A minibinder against PTS lactose/cellobiose transporter subunit IIA

The surface that this binder covered was almost entirely helical, with a run of hydrophobic side chains and a number of polar and charged ones beside them. It belonged to subunit IIA of the PTS lactose/cellobiose transporter from Lentilactobacillus. Every structure and every shift in binding described here was computed, and none was checked by measurement.

The target's sequence was: MTDDQLNQISMQMLTCSGNAKKILSEVMNDMNSGEGENNLDSKMVVAHQWLVKAHKYQNKVIAEAESIHYSVLFTHAQDTLMNTETIEFIIKKFIPLLRNAK

The 77-residue binder started as: MYEAIVQIVELIDAVQAIAFAKYASPYSKVNPEILAEIQQVLADLADVQTNDPRNVKKIRSLIKKFRKLTKELKDSD

Co-folded model of the target and the binder:
Amino acid sequence: MTDDQLNQISMQMLTCSGNAKKILSEVMNDMNSGEGENNLDSKMVVAHQWLVKAHKYQNKVIAEAESIHYSVLFTHAQDTLMNTETIEFIIKKFIPLLRNAK
Amino acid sequence: MYEAIVQIVELIDAVQAIAFAKYASPYSKVNPEILAEIQQVLADLADVQTNDPRNVKKIRSLIKKFRKLTKELKDSD
């Protein structure tokens, strides 16, 4: 894997993670306002699908891990993906509590 | 409880931003012991049963600890 290929995959991971995070933020806002509450579950599915896509890109890099150079961009892309998954987990855990509070 | 979840999400983002800034700088280091304590707070939050109202104090205490550790992570070298 070339350095250019690694950078391209890292950017795709960041884009996928960012799209997931935007949807997760929308879920948080919708739960607070009550607007769009009927499609919270579908938004959580779409956000998860973006994270699955990000992992697909990461797996391409991991398959060639011994042939790549250290990359700050790829490290950032990995951290962002893990960070977004942690956020997804927290939101998913607390959705039922917020629904019952209404 | 919505406010508590927002605070947890904001702290997760803040930790990542602090860690990235330190890794990108030749003059800073991430303190791994503080990061490990933050990971433990997240694990403790994951174990809280959210259907039990007695756990609100525990969640707030964990958030307070999370915020303190996040500040320590930023301030440490």
């Amino acid at each position: 894997m070339t350095d250019d290929q690694l950078n391209q995959i890292s950017m795709q991971m960041l884009t996928c993670s960012g799209n997931a995070k935007k949807i997760l933020s929308e879920v948080m806002n919708d739960m607070n306002s009550g607007e769009g509450e009927n499609n919270l579950d579908s938004k959580m599915v779409v956000a998860h699908q973006w994270l699955v896509k990000a992992h697909k890109y990461q797996n391409k890099v991991i398959a060639e891990a011994e042939s790549i150079h250290y990359s700050v961009l790829f490290t950032h892309a990995q951290d962002t993906l893990m960070n977004t998954e942690t956020i997804e987990f927290i939101i998913k855990k607390f959705i039922p509590l917020l629904r019952n509070a209404k | 409880m919505y406010e508590a979840i927002v605070q947890i999400v904001e702290l997760i983002d803040a930790v990542q931003a602090i860690a990235f800034a330190k890794y990108a700088s030749p003059y800073s280091k991430v303190n791994p012991e503080i990061l490990a304590e933050i990971q433990q707070v997240l694990a403790d939050l994951a174990d809280v049963q959210t259907n039990d109202p007695r756990n609100v104090k525990k969640i707030r205490s964990l958030i307070k600890k999370f915020r303190k550790l996040t500040k320590e992570l930023k301030d440490s070298d």

In the starting model, the binder's first helix ran from target L98 and F94, past I87 and N83, to H76 and V72. Its second helix lay alongside, against target T86, F89 and K93. Each variant was made from the best design so far, the working design, and compared with it.

We began with L45K, a swap predicted to weaken affinity for the target sharply. Binder L45, in the second helix, had only grazed target K93, and with lysine there the binder could not be placed reliably. A positive charge near K93 may have been unwelcome, or the leucine may have supported the binder's own fold.

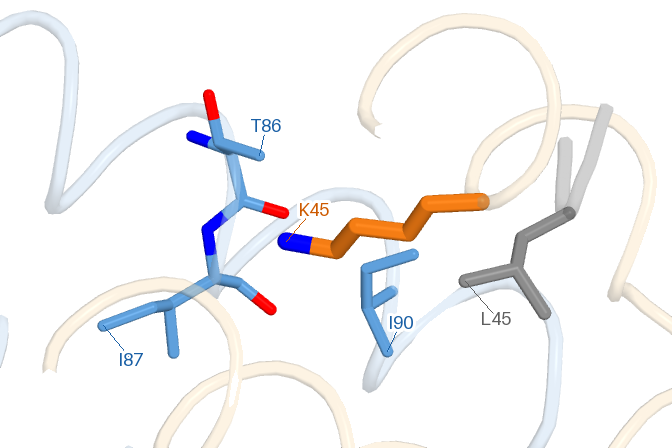
L45K laid onto the earlier pose, with the old side chain gray, the new one orange, and target T86, I87 and I90 blue. These views use one predicted model apiece and draw its polar contacts as dashes; the discussion ignores those that don't recur across predictions.

Once the binder acquired V9Y, A46K and V48S, the complex was expected to be far less stable. V9, in the first helix, had rested on target I87. In the second, A46 had touched target F89, and the backbones of A46 and V48 had hydrogen-bonded to target K93. No convincing complex emerged. Crowding or charge repulsion was plausible, but no single swap could be blamed.

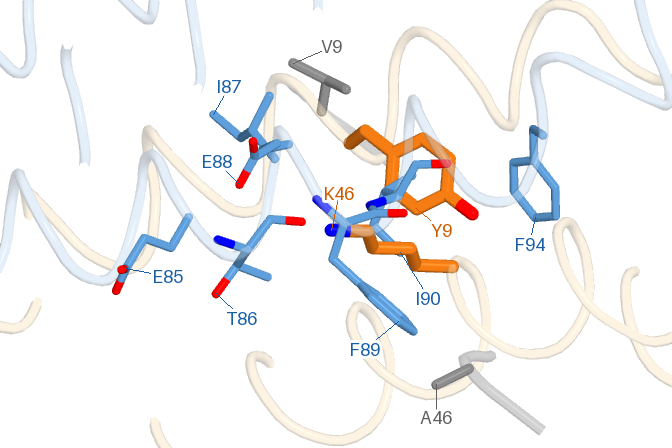
V9Y and A46K laid onto the earlier pose, near target I87, F89 and I90.

Benchmarked against the working design, the L45R variant ranked far lower for predicted binding. The leucine's faint contact with target K93 again gave way to an uncertain placement. So light a contact hardly explained the loss, but two basic residues had now fared alike, suggesting that this position needed to stay hydrophobic or at least free of positive charge.

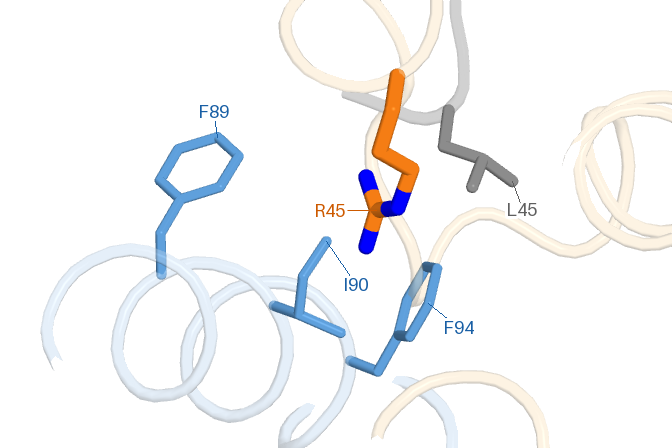
L45R laid onto the earlier pose, near target F89, I90 and F94.

With L42G in place, the binder was predicted to underperform the working design, though less drastically. L42, in the second helix, had leaned on target T86, whereas the glycine variant had no clear docking position. Glycine offers no side chain and tends to loosen helices, and either effect could have mattered.

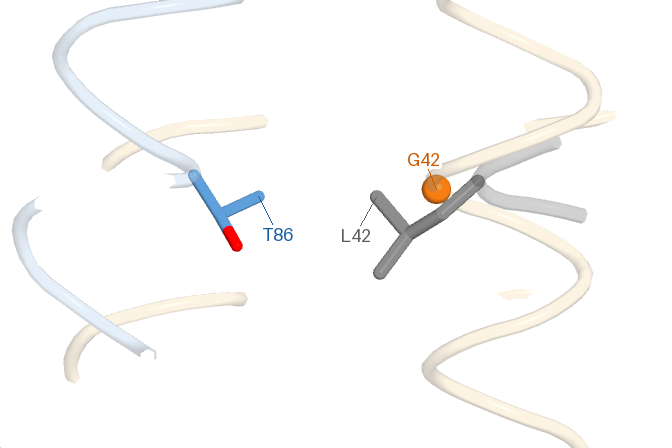
L42G beside target T86.

Given A46H, the binder was expected to bind the target much worse. The alanine had sat against target F89 with its backbone bonded to K93, and the histidine variant yielded no dependable model. Where a helix passes this close to its partner, there is probably little room for a ring.

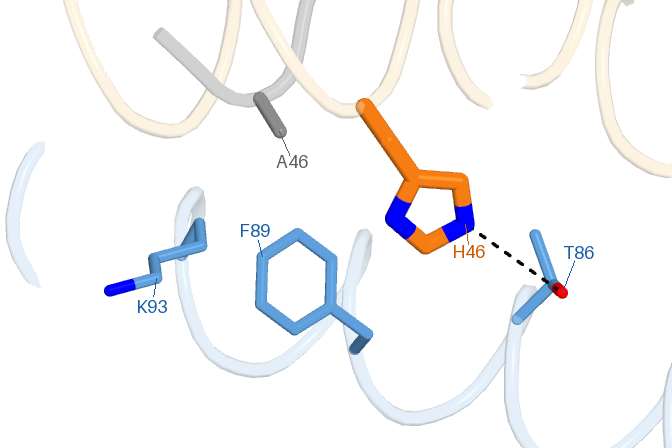
A46H with target T86, F89 and K93.

Next came Q16N, in the first helix, which improved predicted affinity and was carried forward. The glutamine had touched target D79 and N83 and hydrogen-bonded to T80 and N83. Asparagine, one methylene shorter, gave up D79 but kept both bonds, perhaps with less flexibility to lose on binding. Elsewhere, binder Y2 gained a hydrogen bond to target N29 and binder Y23 met target T75, while binder D13 lost its bond to target N83.

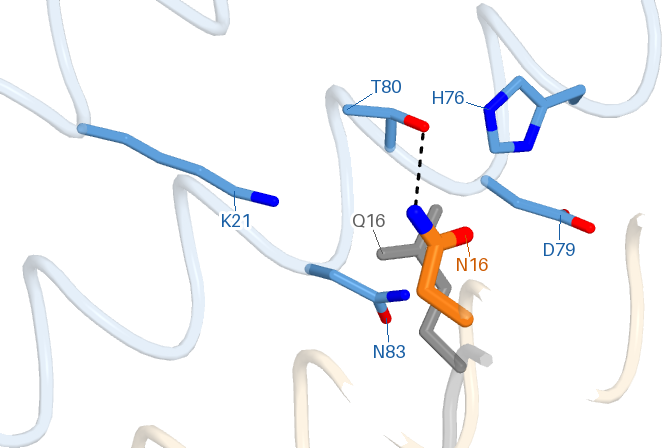
Q16N with target D79, T80 and N83.

When the binder took on F20I, the modelled complex became much less stable. F20, further along the first helix, had lain against target V72 and H76, and with isoleucine the binder's position was uncertain. Both residues are hydrophobic, so the reach and flat face of the ring were probably what counted.

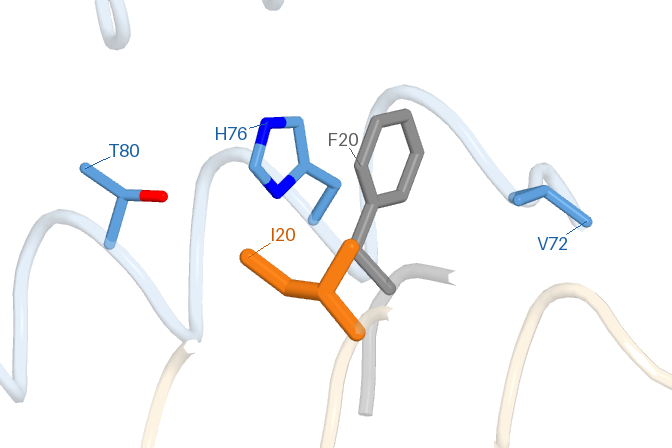
F20I with target V72, H76 and T80.

Set against the working design, the L42I variant ranked about equally for predicted binding, and leucine stayed. Isoleucine only brushed target T86, where leucine had packed against it. Taken with the glycine result, this suggested that some hydrophobic bulk was useful here and that its exact shape mattered less.

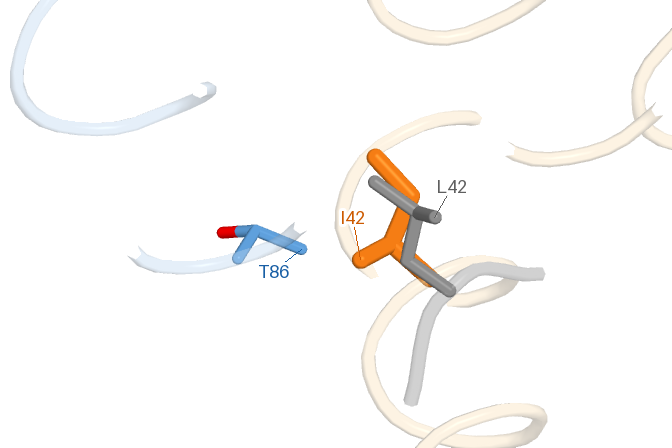
L42I beside target T86.

With A24L in the first helix, the binder fell far behind the working design in the predictions. The alanine had just skimmed target V72, and the leucine variant could not be docked with confidence. What looked like spare room may have been a gap too narrow for leucine.

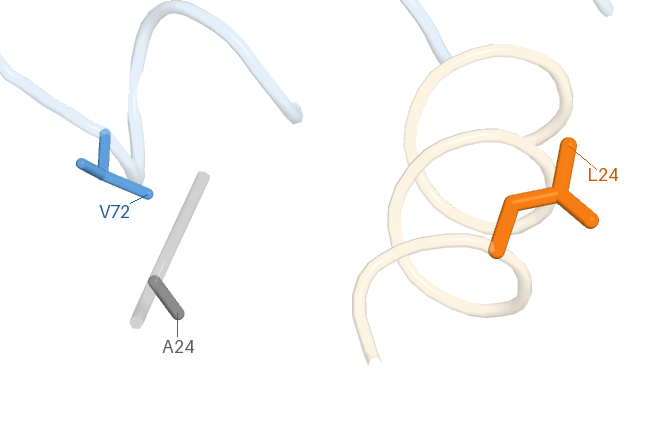
A24L laid onto the earlier pose, beside target V72.

Given I5L, L42Y and I59H together, the binder was predicted to bind far worse. There was one swap in each helix. Binder I5 had contacted target M28, F94 and L98, binder L42 had met target T86, and binder I59 had reached target F94. The variant gave no trustworthy complex, and this design could not separate the three effects.

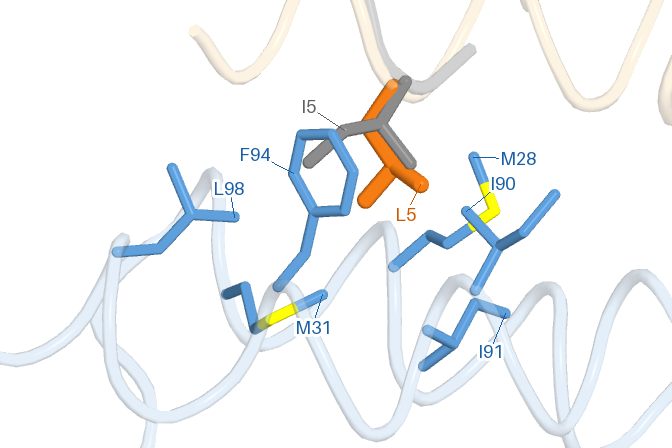
I5L, one of the three swaps, with target M28, F94 and L98.

As for I5L on its own, it greatly weakened predicted affinity, leaving no reliable arrangement where isoleucine had nestled among target M28, F94 and L98. Leucine is the same size but branches one carbon further out, so shape seemed to matter in this setting. This swap could have sufficed for the previous loss, though that did not clear its two companions.

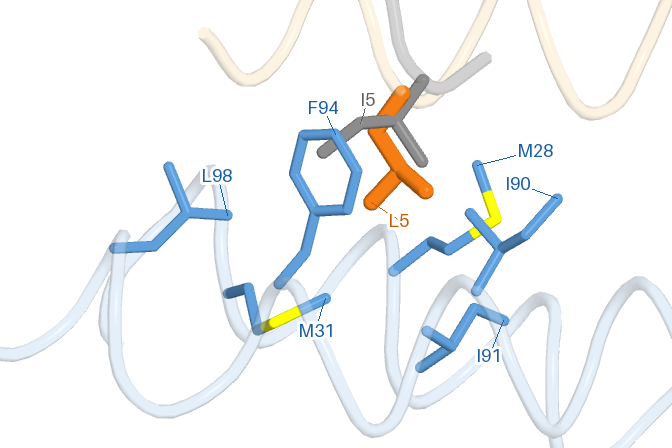
I5L alone, with target M28, F94 and L98.

After the binder acquired Y2F, I12G and Y23G, all in the first helix, the complex was computed to be far less stable. Y2 had touched target M28 and N32 and hydrogen-bonded to N29, I12 had covered target N83, T86 and I87, and Y23 had met target T75. No firm placement remained. The missing hydroxyl, the lost packing and two glycines in one helix could each have contributed.

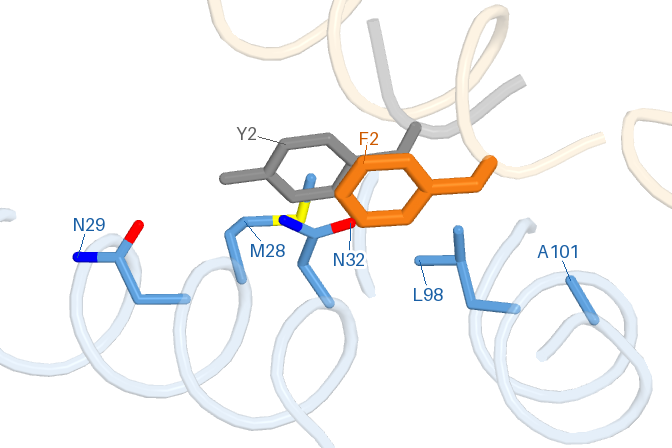
Y2F laid onto the earlier pose, near target M28, N29 and N32.

Compared with the working design, the Q49L variant ranked higher for predicted binding and took its place. The glutamine, in the second helix, had made no lasting contact with the target, while leucine settled against target F94. Covering that ring with a nonpolar side chain apparently outweighed the losses: the contact of binder M1 with target L97, and the hydrogen bonds from binder Y2 and the A46 backbone to target N29 and K93, respectively.

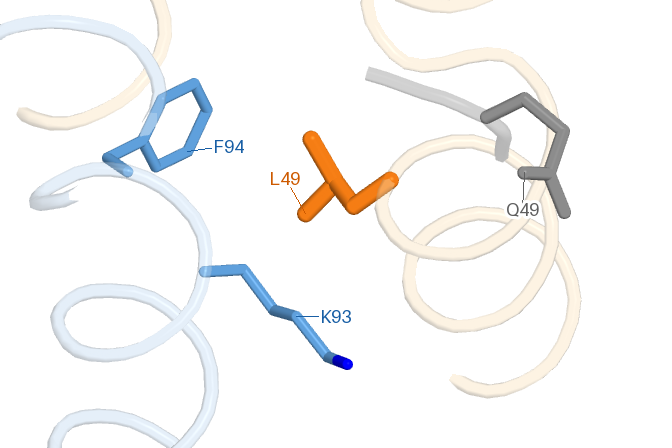
Q49L near target K93 and F94, with the old binder laid onto the new pose.

With Y23R in place, the binder was predicted to outbind the working design, and this swap was also kept. The tyrosine had rested on target V72 and T75. Arginine stayed against T75 and added a salt bridge to target D79. Its long stem and charged tip presumably suited a spot that offered both a surface to lie on and an acid to pair with.

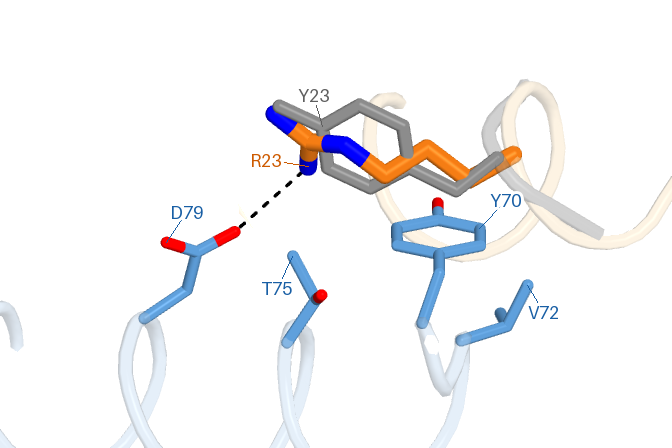
Y23R with target V72, T75 and D79.

Given I12L, the binder was expected to bind about as before, so the swap was not adopted. Isoleucine had spanned target N83, T86 and I87, and leucine kept only T86. Nearby, binder I8 gained contact with target I90, and binder D13 bonded to target N83 as binder N16 let go of it. The gains and losses may simply have cancelled.

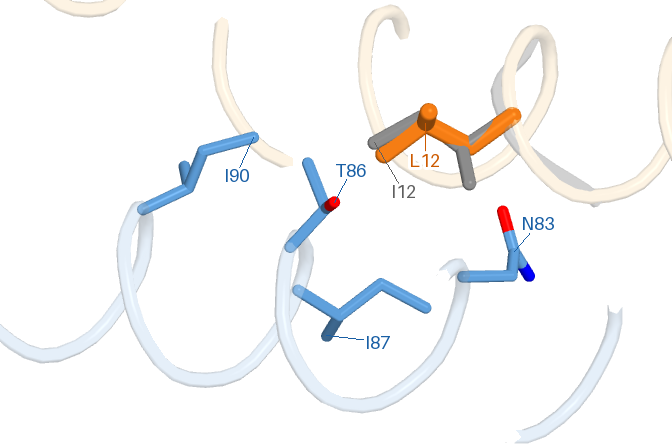
I12L with target N83, T86, I87 and I90.

The neighbouring swap, D13E, left predicted affinity essentially as it was, and aspartate stayed. Both acids formed a salt bridge with target K21, although with glutamate binder N16 no longer packed against target N83. The flexible lysine could apparently meet either length of side chain.

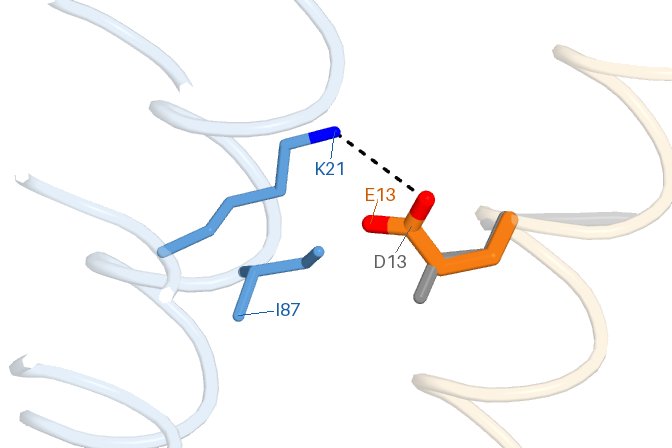
D13E with target K21 and I87.

When the binder acquired I5L, I12L and D77N together, the complex was predicted to be more stable, and this became the working design. L5 kept isoleucine's contacts with target M28 and F94 and added I91. L12 held target T86 and I87 but left N83, and the binder's terminal residue 77 had no steady contact in either form. Binder Y2, A4 and I8 gained packing on target L98, F94 and I90, respectively. Meanwhile binder V6 left target M28, binder L49 left target I90, and binder N16 lost its hydrogen bond to target N83.

This result deserved a pause, because I5L alone had been very costly and I12L alone neutral. The two leucines may have fitted better as a pair, or Q49L and Y23R, adopted since I5L was first tried, may have changed how the helix sat. A role for D77N could not be excluded either.

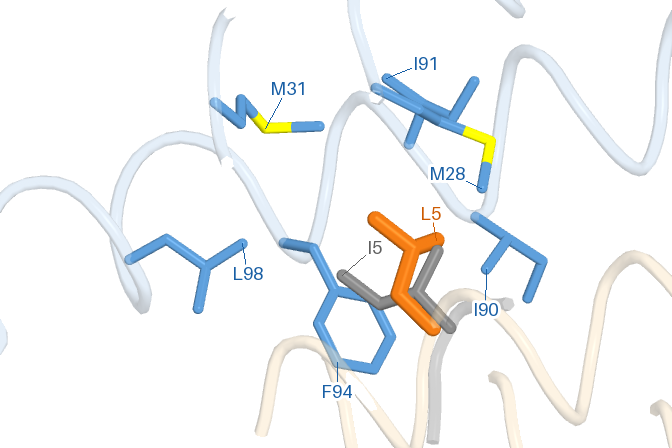
I5L from this three-swap design, with target M28, I91 and F94.

Benchmarked against that working design, the N16Y variant ranked lower for predicted binding. Asparagine had hydrogen-bonded to target T80 and touched N83. Tyrosine bonded to target H76 and T80 and pressed against H76, D79, T80 and N83, but binder F20 lost target V72 and binder R23 lost its packing on target T75. The large ring seemed to gain its contacts at its neighbours' expense.

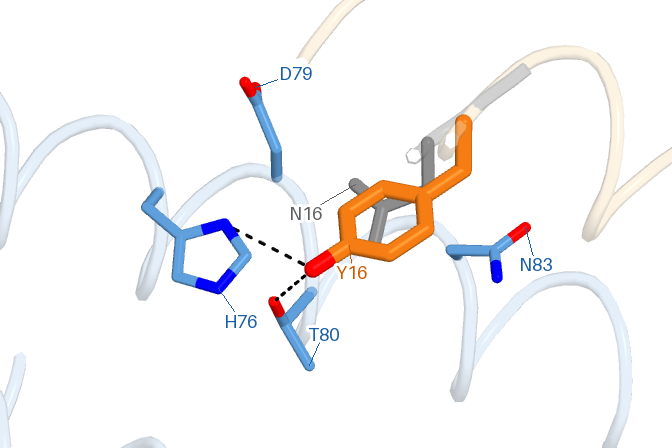
N16Y with target H76, D79, T80 and N83.

With M1R, F20D and A24K in place, the binder was predicted to fall well short of the working design. M1, in the opening loop, had touched target F94, F20 had covered target V72 and H76, and A24 had grazed target V72. The variant had no well-defined docking position. Each swap put a charge against a largely nonpolar spot, a likely cost, though their shares could not be told apart.

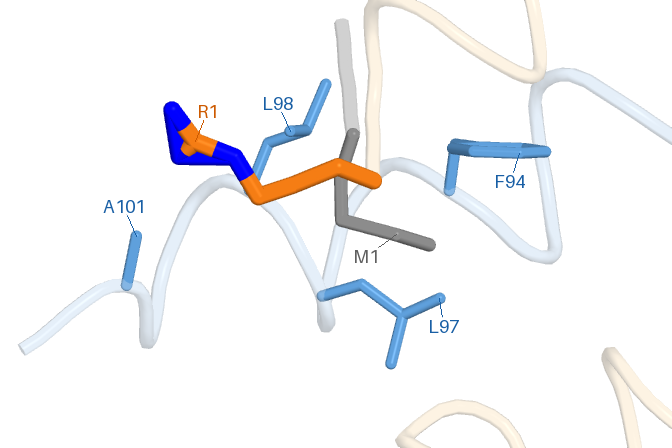
M1R laid onto the earlier pose, near target F94, L97 and L98.

The best design overall therefore carried I5L, I12L, Q16N, Y23R, Q49L and D77N. It ranked far above the start for predicted binding, and its interface was modelled with confidence.

Its sequence was: MYEALVQIVELLDAVNAIAFAKRASPYSKVNPEILAEIQQVLADLADVLTNDPRNVKKIRSLIKKFRKLTKELKDSN

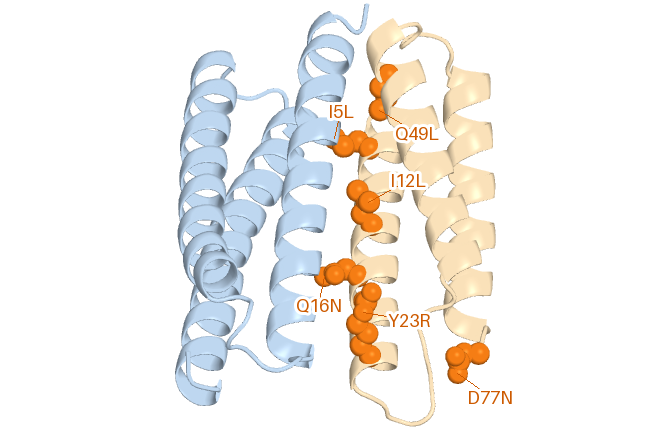
The whole final complex, with the target pale blue, the binder pale orange, and the side chains that differ from the start as orange spheres.

What, then, did this target want from a binder? The predictions favored a hydrophobic stripe on the first helix, with binder L5, I8, V9 and L12 covering target M28, T86, I87, I90, I91 and F94, and with L49 joining from the second helix at F94. Further along, they favored an acid at binder position 13 for target K21, a compact amide at 16 for target T80 and N83, an aromatic ring at 20 for target V72 and H76, and arginine at 23 for target D79.

They also favored keeping alanine at binder positions 24 and 46, leucine at 45, and leucine or isoleucine at 42. The things they disfavored were bulk at 16, 24 or 46, positive charge at 45, glycine at 42, and loss of the ring at 20. Leucine at position 5 was favored only in the company of other swaps, a reminder to judge each side chain together with those around it.